# Substitutions in a minibinder against phthiodiolone/phenolphthiodiolone dimycocerosates ketoreductase

The target was phthiodiolone/phenolphthiodiolone dimycocerosates ketoreductase from Actinomycetes.

Target sequence: MPDYGNPLRFGVFPAPDADRLDETMATVRAAEHGGLDLVGIQDHPYQRRHLDAWALMATILARTERVSVFPDVANLPLRPPAVMAETAASLDVLSGGRFELGLGAGAFRQAVSAMGGPSRTPPEAAGALEEAVEVIRLMWWQRSSVRYDGRHYRLAGVKPGPPPAHDIGIWLGVGGPRMLAAAGRLADGWVPSSAYFPPEKLPAMAERIDAAAREAGRDPAAVRRIYNVMGTVDGSGAGSFQGPAHAWVEEFTRLAVEVGMDTFVFAPDQGGAAQVERFAAEIAPAVRGEVARLRGSG

Starting minibinder sequence: MSEELRRRLLKVAEFLIRDYIDDEDGVKGFAEEMLELFLKGYGEFSEERITSAYADYIHVFFGVPYDYVLKLIEEA

The predicted pose of the binder on its target:
Amino acid sequence: MPDYGNPLRFGVFPAPDADRLDETMATVRAAEHGGLDLVGIQDHPYQRRHLDAWALMATILARTERVSVFPDVANLPLRPPAVMAETAASLDVLSGGRFELGLGAGAFRQAVSAMGGPSRTPPEAAGALEEAVEVIRLMWWQRSSVRYDGRHYRLAGVKPGPPPAHDIGIWLGVGGPRMLAAAGRLADGWVPSSAYFPPEKLPAMAERIDAAAREAGRDPAAVRRIYNVMGTVDGSGAGSFQGPAHAWVEEFTRLAVEVGMDTFVFAPDQGGAAQVERFAAEIAPAVRGEVARLRGSG
Amino acid sequence: MSEELRRRLLKVAEFLIRDYIDDEDGVKGFAEEMLELFLKGYGEFSEERITSAYADYIHVFFGVPYDYVLKLIEEA
Repeated sequence: MPDYGNPLRFGVFPAPDADRLDETMATVRAAEHGGLDLVGIQDHPYQRRHLDAWALMATILARTERVSVFPDVANLPLRPPAVMAETAASLDVLSGGRFELGLGAGAFRQAVSAMGGPSRTPPEAAGALEEAVEVIRLMWWQRSSVRYDGRHYRLAGVKPGPPPAHDIGIWLGVGGPRMLAAAGRLADGWVPSSAYFPPEKLPAMAERIDAAAREAGRDPAAVRRIYNVMGTVDGSGAGSFQGPAHAWVEEFTRLAVEVGMDTFVFAPDQGGAAQVERFAAEIAPAVRGEVARLRGSG
Repeated sequence: MSEELRRRLLKVAEFLIRDYIDDEDGVKGFAEEMLELFLKGYGEFSEERITSAYADYIHVFFGVPYDYVLKLIEEA
């Protein structure tokens, strides 16, 4: 049943726009000062207005003390997984354990190809993602030379670099049946976005993850449930996340206790840091309190 | 979803994709990939909700302001 009992987390999803870096950093500071937990940065290197996500994440980690940072999500076909593992471990060491790894299969084949990356069919992309999770964990935790002979990745006796400072979570940004099942078997989290999947779609997707986890002998609670949410507090649009703060609290509470979403990462449509301040002051604490009340009454 | 809304959504994506891809077949293919992925989650909703959600999607993906995306859709 979909309340897995995990602690709630809240975060922000600022744009990595090179021309608006001051606004990005203001959002990060608002999150840090407001007691939020996470900063997610999208990884679309073919977006010419964006700073490189990995460079920006390193900068954010260096300029903050408490938030964890994650690619939301890392673009697998554009960075080899063994190299990605080394970069992730380095960021984790440098930050004292504040890096998490959101990972995606690279859904936009035309954009990946335009950047010179491999053009993968959907089955190939799914297989590469499954192998990448395995390769990354080998590079982090195997202390002897790593050999891997997969369909998509081959490692030929490389000695791993420094290990992470903590057990970095691998969170999959996936939505199709095969990749949802892979999240259940292999991942530490699942990162859907309201840009692709409205709240109404999440229960069926979560059930696929749960079924795959159980079939693999895993507790479904081992998979964190991270929802990227686009909207505006006191907004008037037709979307799910537009109304007054109490409506957000009601919906996040429902998603937490009825669907099992345990982490909410906010991307404001407008208002930037001011919206993040409202999220941190009015929504996150109220959701924590209401969920704690509901879990305690049972 | 109407064919007219579909046409507008594709035109908005194509317009923005031309900012970084010069190959016209690539532009159209990319725009179609974006729309098909989006419609897997949103294809069954009202056109008002589709439009609002697509504007969120385009805003997040391209970094273009949400209200500007709504204006682009209306004017396409």

Every structure and every effect on binding described here was a computational prediction, and none was measured.

## Round 1: Asp67 to Asn

Changing Asp67 to Asn in the binder's fourth helix was likely an improvement, and it entered the working design. Both side chains only grazed the target's Gln270, so the contacts did not explain the gain. One possibility is that it helped to remove a negative charge near the target's Asp269.

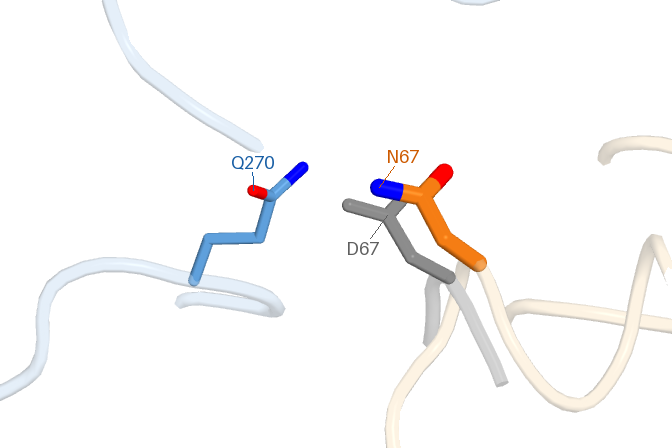
Asp67 to Asn, with the old side chain in gray, the new one in orange and the target's Gln270 in blue. Throughout, dashed lines are the polar contacts of just the one model drawn; only those that persist from model to model count as bonds in the text.

## Round 2: Asp19 to Val

When Asp19 to Val was introduced into the first helix, predicted binding was essentially unchanged. Aspartate had formed salt bridges with the target's Arg48 and Arg49, whereas valine offered only a backbone hydrogen bond to Arg48. New contacts nearby, including binder Ile21 against target Tyr46, may have offset the loss. Asp19 stayed.

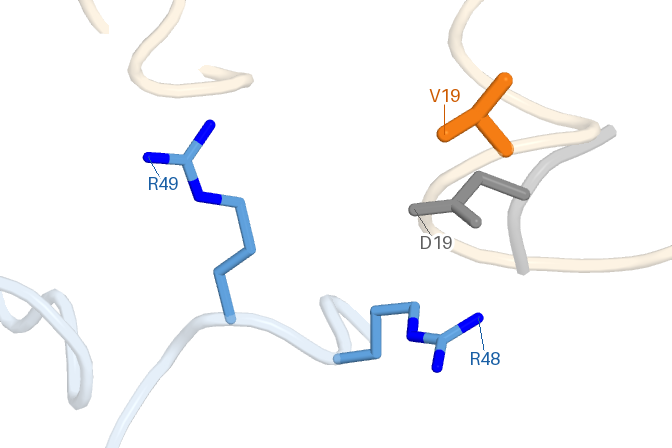
Asp19 to Val beside the target's Arg48 and Arg49.

## Round 3: Glu44 to Asp

With Glu44 to Asp, the binder was expected to bind about as avidly as the working design. This loop glutamate had only brushed the target's Lys201, and the shorter aspartate formed a salt bridge with it. Charge pairs compete with water and often add little, which could explain the flat result. Glu44 was retained.

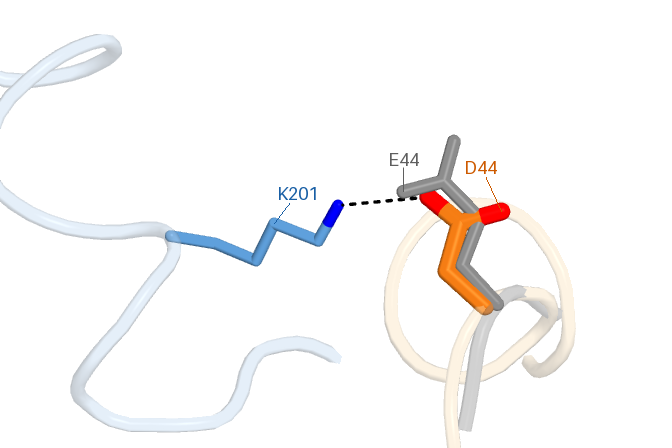
Glu44 to Asp with the target's Lys201.

## Round 4: Phe45 to Pro

Phe45 to Pro, in the same loop, was likely a large setback and was dropped. The phenyl ring had rested against the target's Pro198 and Glu200, and the proline variant could not be placed reliably on the target. Proline removes the aromatic surface and also restricts the backbone, so either effect could have been responsible.

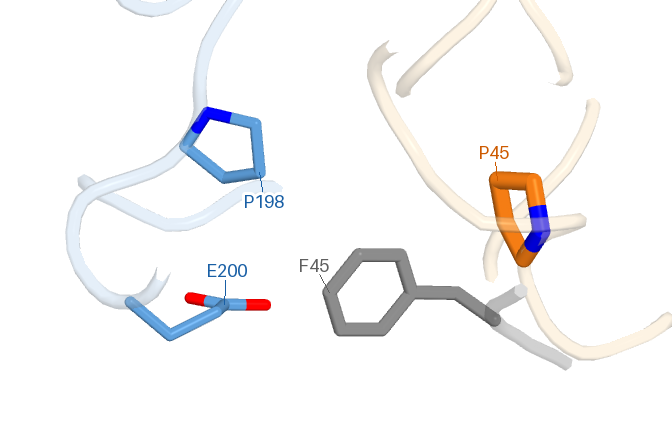
Phe45 to Pro with the target's Pro198 and Glu200.

## Round 5: Tyr20 to Ser

When Tyr20 to Ser was made in the first helix, predicted binding improved greatly, and the substitution was carried forward. Tyrosine had leaned against the target's Gln47 and Arg48, while serine hydrogen bonded to the backbone of that arginine.

Elsewhere, binder Ile21 met target Ala111 and binder Val60 met target Phe13, although binder Phe30 lost touch with target Gln110. A plausible reading is that a small hydroxyl side chain suited this polar target loop better than a bulky ring, letting the binder settle more favorably.

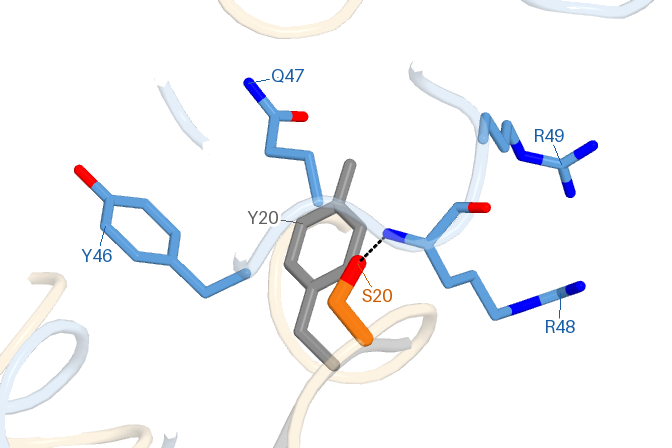
Tyr20 to Ser alongside the target's Tyr46, Gln47, Arg48 and Arg49.

## Round 6: Gly41 to Ile and Tyr42 to Ile

The binder with Gly41 to Ile and Tyr42 to Ile, both in the second helix, was predicted to bind far less avidly than the working design. Gly41 had shared a backbone-to-backbone hydrogen bond with the target's Tyr196. Tyr42 had lain against the target's Ser194, Tyr196 and Pro198 and hydrogen bonded to the Ser194 backbone.

No dependable binding arrangement emerged, and the pair was discarded. Isoleucine might have crowded the close approach that glycine allowed, and it lacks tyrosine's ring and hydroxyl, but the effects could not be separated.

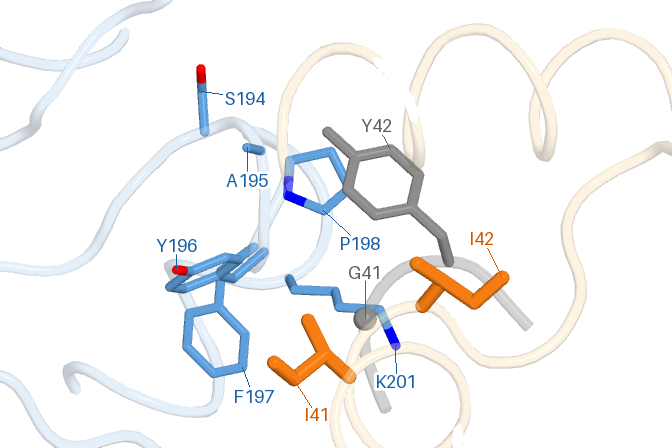
Gly41 to Ile and Tyr42 to Ile with the target's Ser194 through Pro198 and Lys201.

## Round 7: Tyr66 to Arg

Tyr66 to Arg in the fourth helix was likely a wash, so the working design kept tyrosine. Arginine preserved the contact with the target's Asp269 and added a salt bridge to it. Packing shifted elsewhere, with binder Ile21 leaving target Ala111 among other losses, which may have cancelled any benefit.

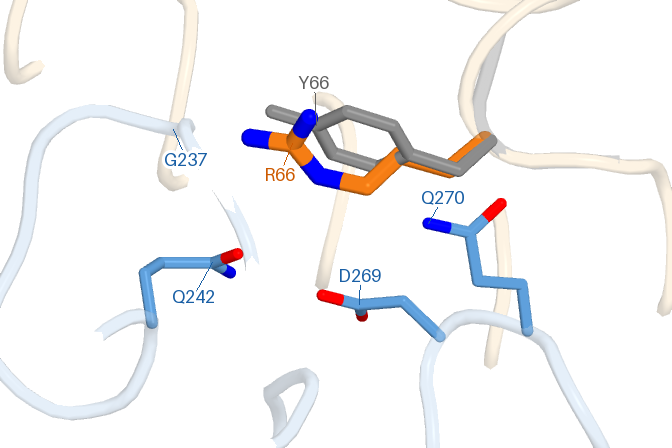
Tyr66 to Arg near the target's Gly237, Gln242, Asp269 and Gln270.

## Round 8: Asp56 to Ser and Tyr66 to Arg

When Asp56 to Ser and Tyr66 to Arg were introduced together, modelled binding improved, and both joined the working design. Asp56, in the third helix, had touched the target's Met230 and held its negative charge close to the target's Asp269. Serine gave up the methionine contact and hydrogen bonded to Asp269. Arg66 again formed its salt bridge and also rested against the target's Gln270.

Since arginine alone had made little difference, the comparison pointed to Ser56, probably because it replaced charge repulsion with a hydrogen bond. Serine was not tried alone, so it may have needed the arginine.

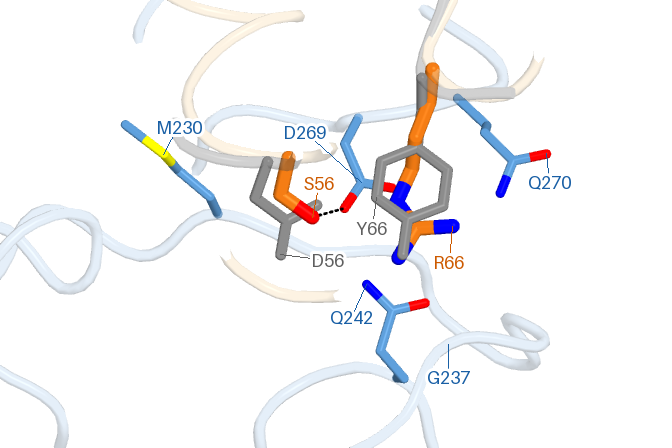
Asp56 to Ser and Tyr66 to Arg with target residues including Met230, Asp269 and Gln270.

## Round 9: Arg66 to Lys

With Arg66 to Lys, the binder was expected to hold the target about as well as the working design. Lysine kept the salt bridge to the target's Asp269 but lost the contact with neighboring Gln270, suggesting that this extra contact mattered little. Arg66 remained.

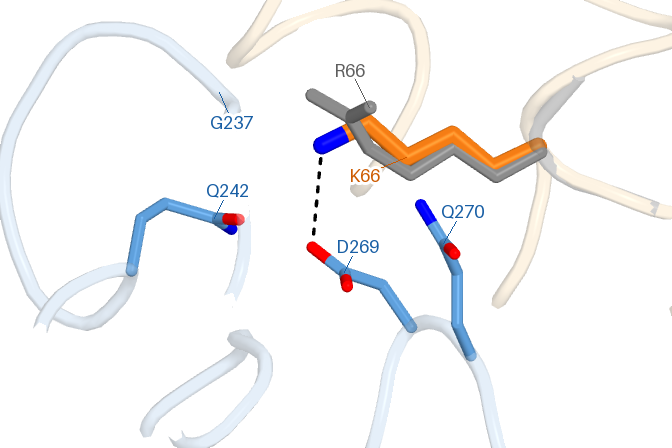
Arg66 to Lys near the target's Gly237, Gln242, Asp269 and Gln270.

## Round 10: Asp19 to Ser and Phe45 to Ile

Combining Asp19 to Ser with Phe45 to Ile was likely a setback, and neither was kept. Serine lost the salt bridges to the target's Arg48 and Arg49. Isoleucine found no consistent contact where phenylalanine had covered the target's Pro198 and Glu200. The earlier valine and proline results made position 45 the stronger suspect, though this round did not isolate it.

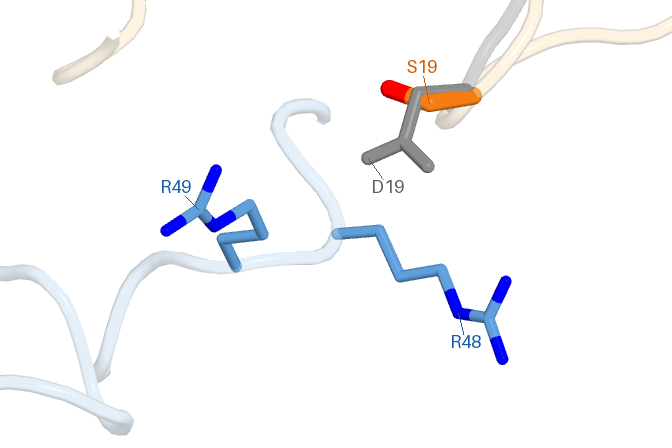
Asp19 to Ser beside the target's Arg48 and Arg49.

## Round 11: Phe38 to His

When Phe38 to His was introduced into the second helix, computed binding hardly moved. Phenylalanine had only skimmed the target's Ala195 and Tyr196, and histidine hydrogen bonded to the Ala195 backbone. However, binder Tyr57 lost its hydrogen bond to target Tyr196, so this may have been an even trade. Phe38 stayed.

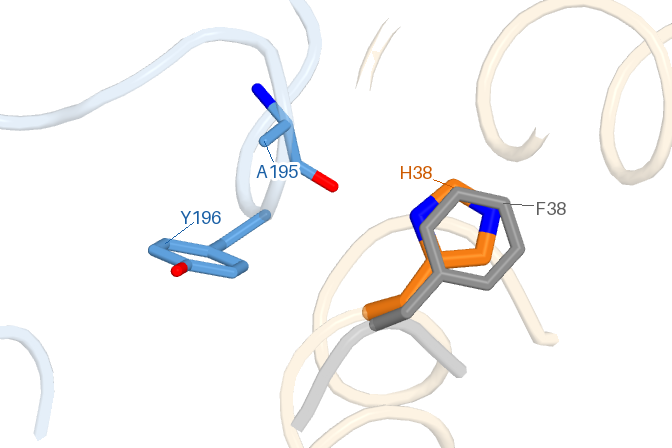
Phe38 to His with the target's Ala195 and Tyr196.

## Round 12: Leu37 to Ile

The binder with Leu37 to Ile, also in the second helix, was predicted to bind about as avidly as the working design. Both isomers nestled against the target's Phe108 and Tyr196, which apparently accepted either shape. Binder Tyr57 again lost its hydrogen bond, at no evident cost. Leucine was retained.

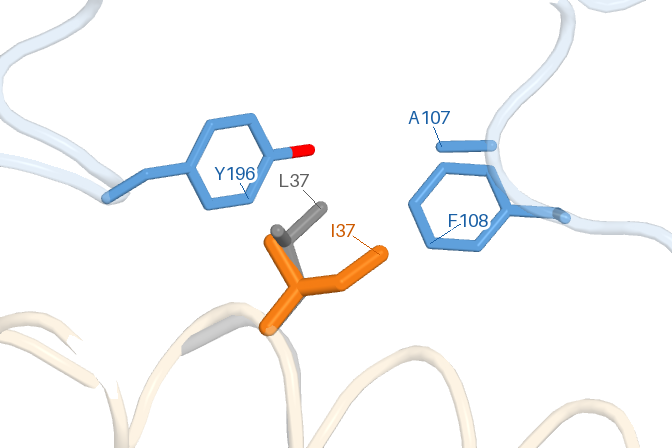
Leu37 to Ile beside the target's Ala107, Phe108 and Tyr196.

## Round 13: Phe62 to Tyr

Phe62 to Tyr in the third helix was likely a wash and was not adopted. Either ring lay against the target's Gln47, and the added hydroxyl found no new partner.

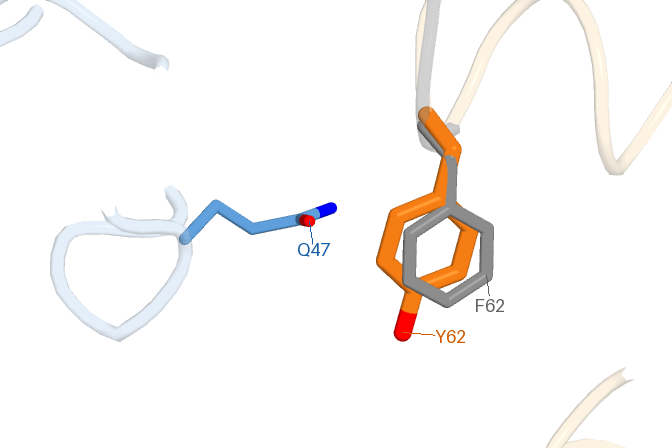
Phe62 to Tyr with the target's Gln47.

## Round 14: Tyr42 to Leu

When Tyr42 to Leu was introduced, predicted binding weakened, so tyrosine stayed. Leucine still reached the target's Pro198 but lost Tyr196 and Ser194, including the hydrogen bond to the Ser194 backbone. Binder Phe45 also slipped off target Glu200. Together with round 6, this suggested that an aliphatic side chain could not replace tyrosine's reach and hydroxyl.

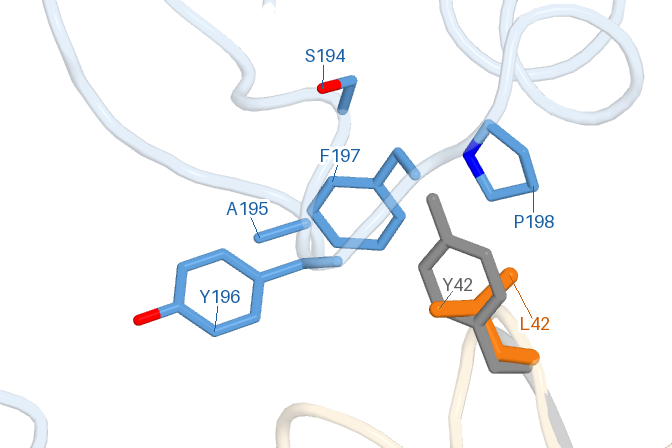
Tyr42 to Leu alongside the target's Ser194 through Pro198.

## Round 15: Asp19 to Thr

With Asp19 to Thr, the binder was expected to bind about as well as the working design, which was left unchanged. Threonine lost the salt bridges to the target's Arg48 and Arg49 and made only glancing contact with Arg48. As with valine, the charge appeared dispensable, adding to the suspicion that position 45 lay behind the round 10 result.

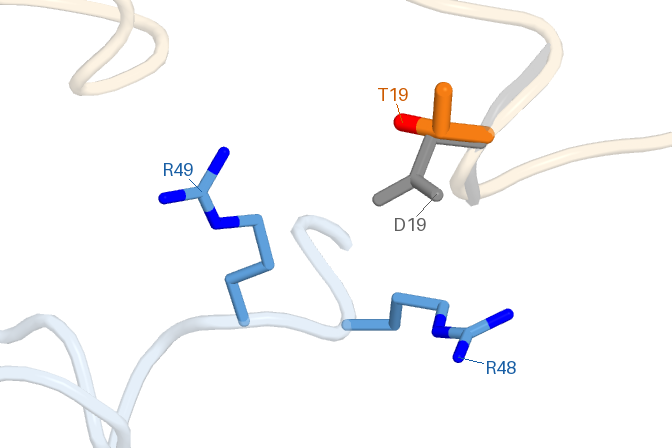
Asp19 to Thr beside the target's Arg48 and Arg49.

## The final design and what the predictions favor

The best design overall carried Tyr20 to Ser, Asp56 to Ser, Tyr66 to Arg and Asp67 to Asn. It was predicted to bind far better than the start, with a confidently modelled interface.

Final sequence: MSEELRRRLLKVAEFLIRDSIDDEDGVKGFAEEMLELFLKGYGEFSEERITSAYASYIHVFFGVPRNYVLKLIEEA

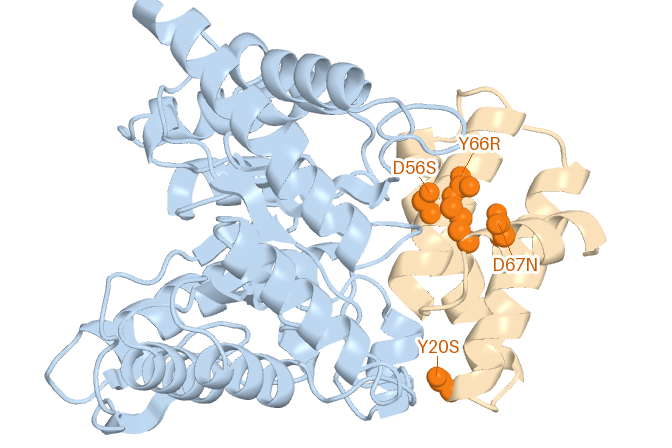
The final complex, with the target in pale blue, the binder in pale orange and the side chains that differ from the start as orange spheres.

The predictions favor tyrosine at binder position 42 and phenylalanine at 45, lying along the target's Ser194 to Glu200 stretch. Every variant that replaced either ring fared worse. Gly41 is safest kept too, although it was never changed alone.

Binder Phe30, Met34, Leu37 and Phe61 formed a hydrophobic surface around target Phe108, while binder Tyr57 met target Tyr196 and binder Val60 met target Phe13 and Met230. Of these, only Leu37 was varied, so the case for the others rests on modelled contacts.

At the polar patches, the predictions favor a small hydrogen-bonding side chain at binder position 20, facing the target's Arg48 backbone. Near the target's Asp269, they favor neutral polar residues at 56 and 67, with either arginine or lysine at 66. They argue against a bulky tyrosine at 20 and aspartates at 56 and 67, and they give little reason to chase salt bridges for their own sake, since gaining or losing them through single substitutions at 19, 44 or 66 made little predicted difference.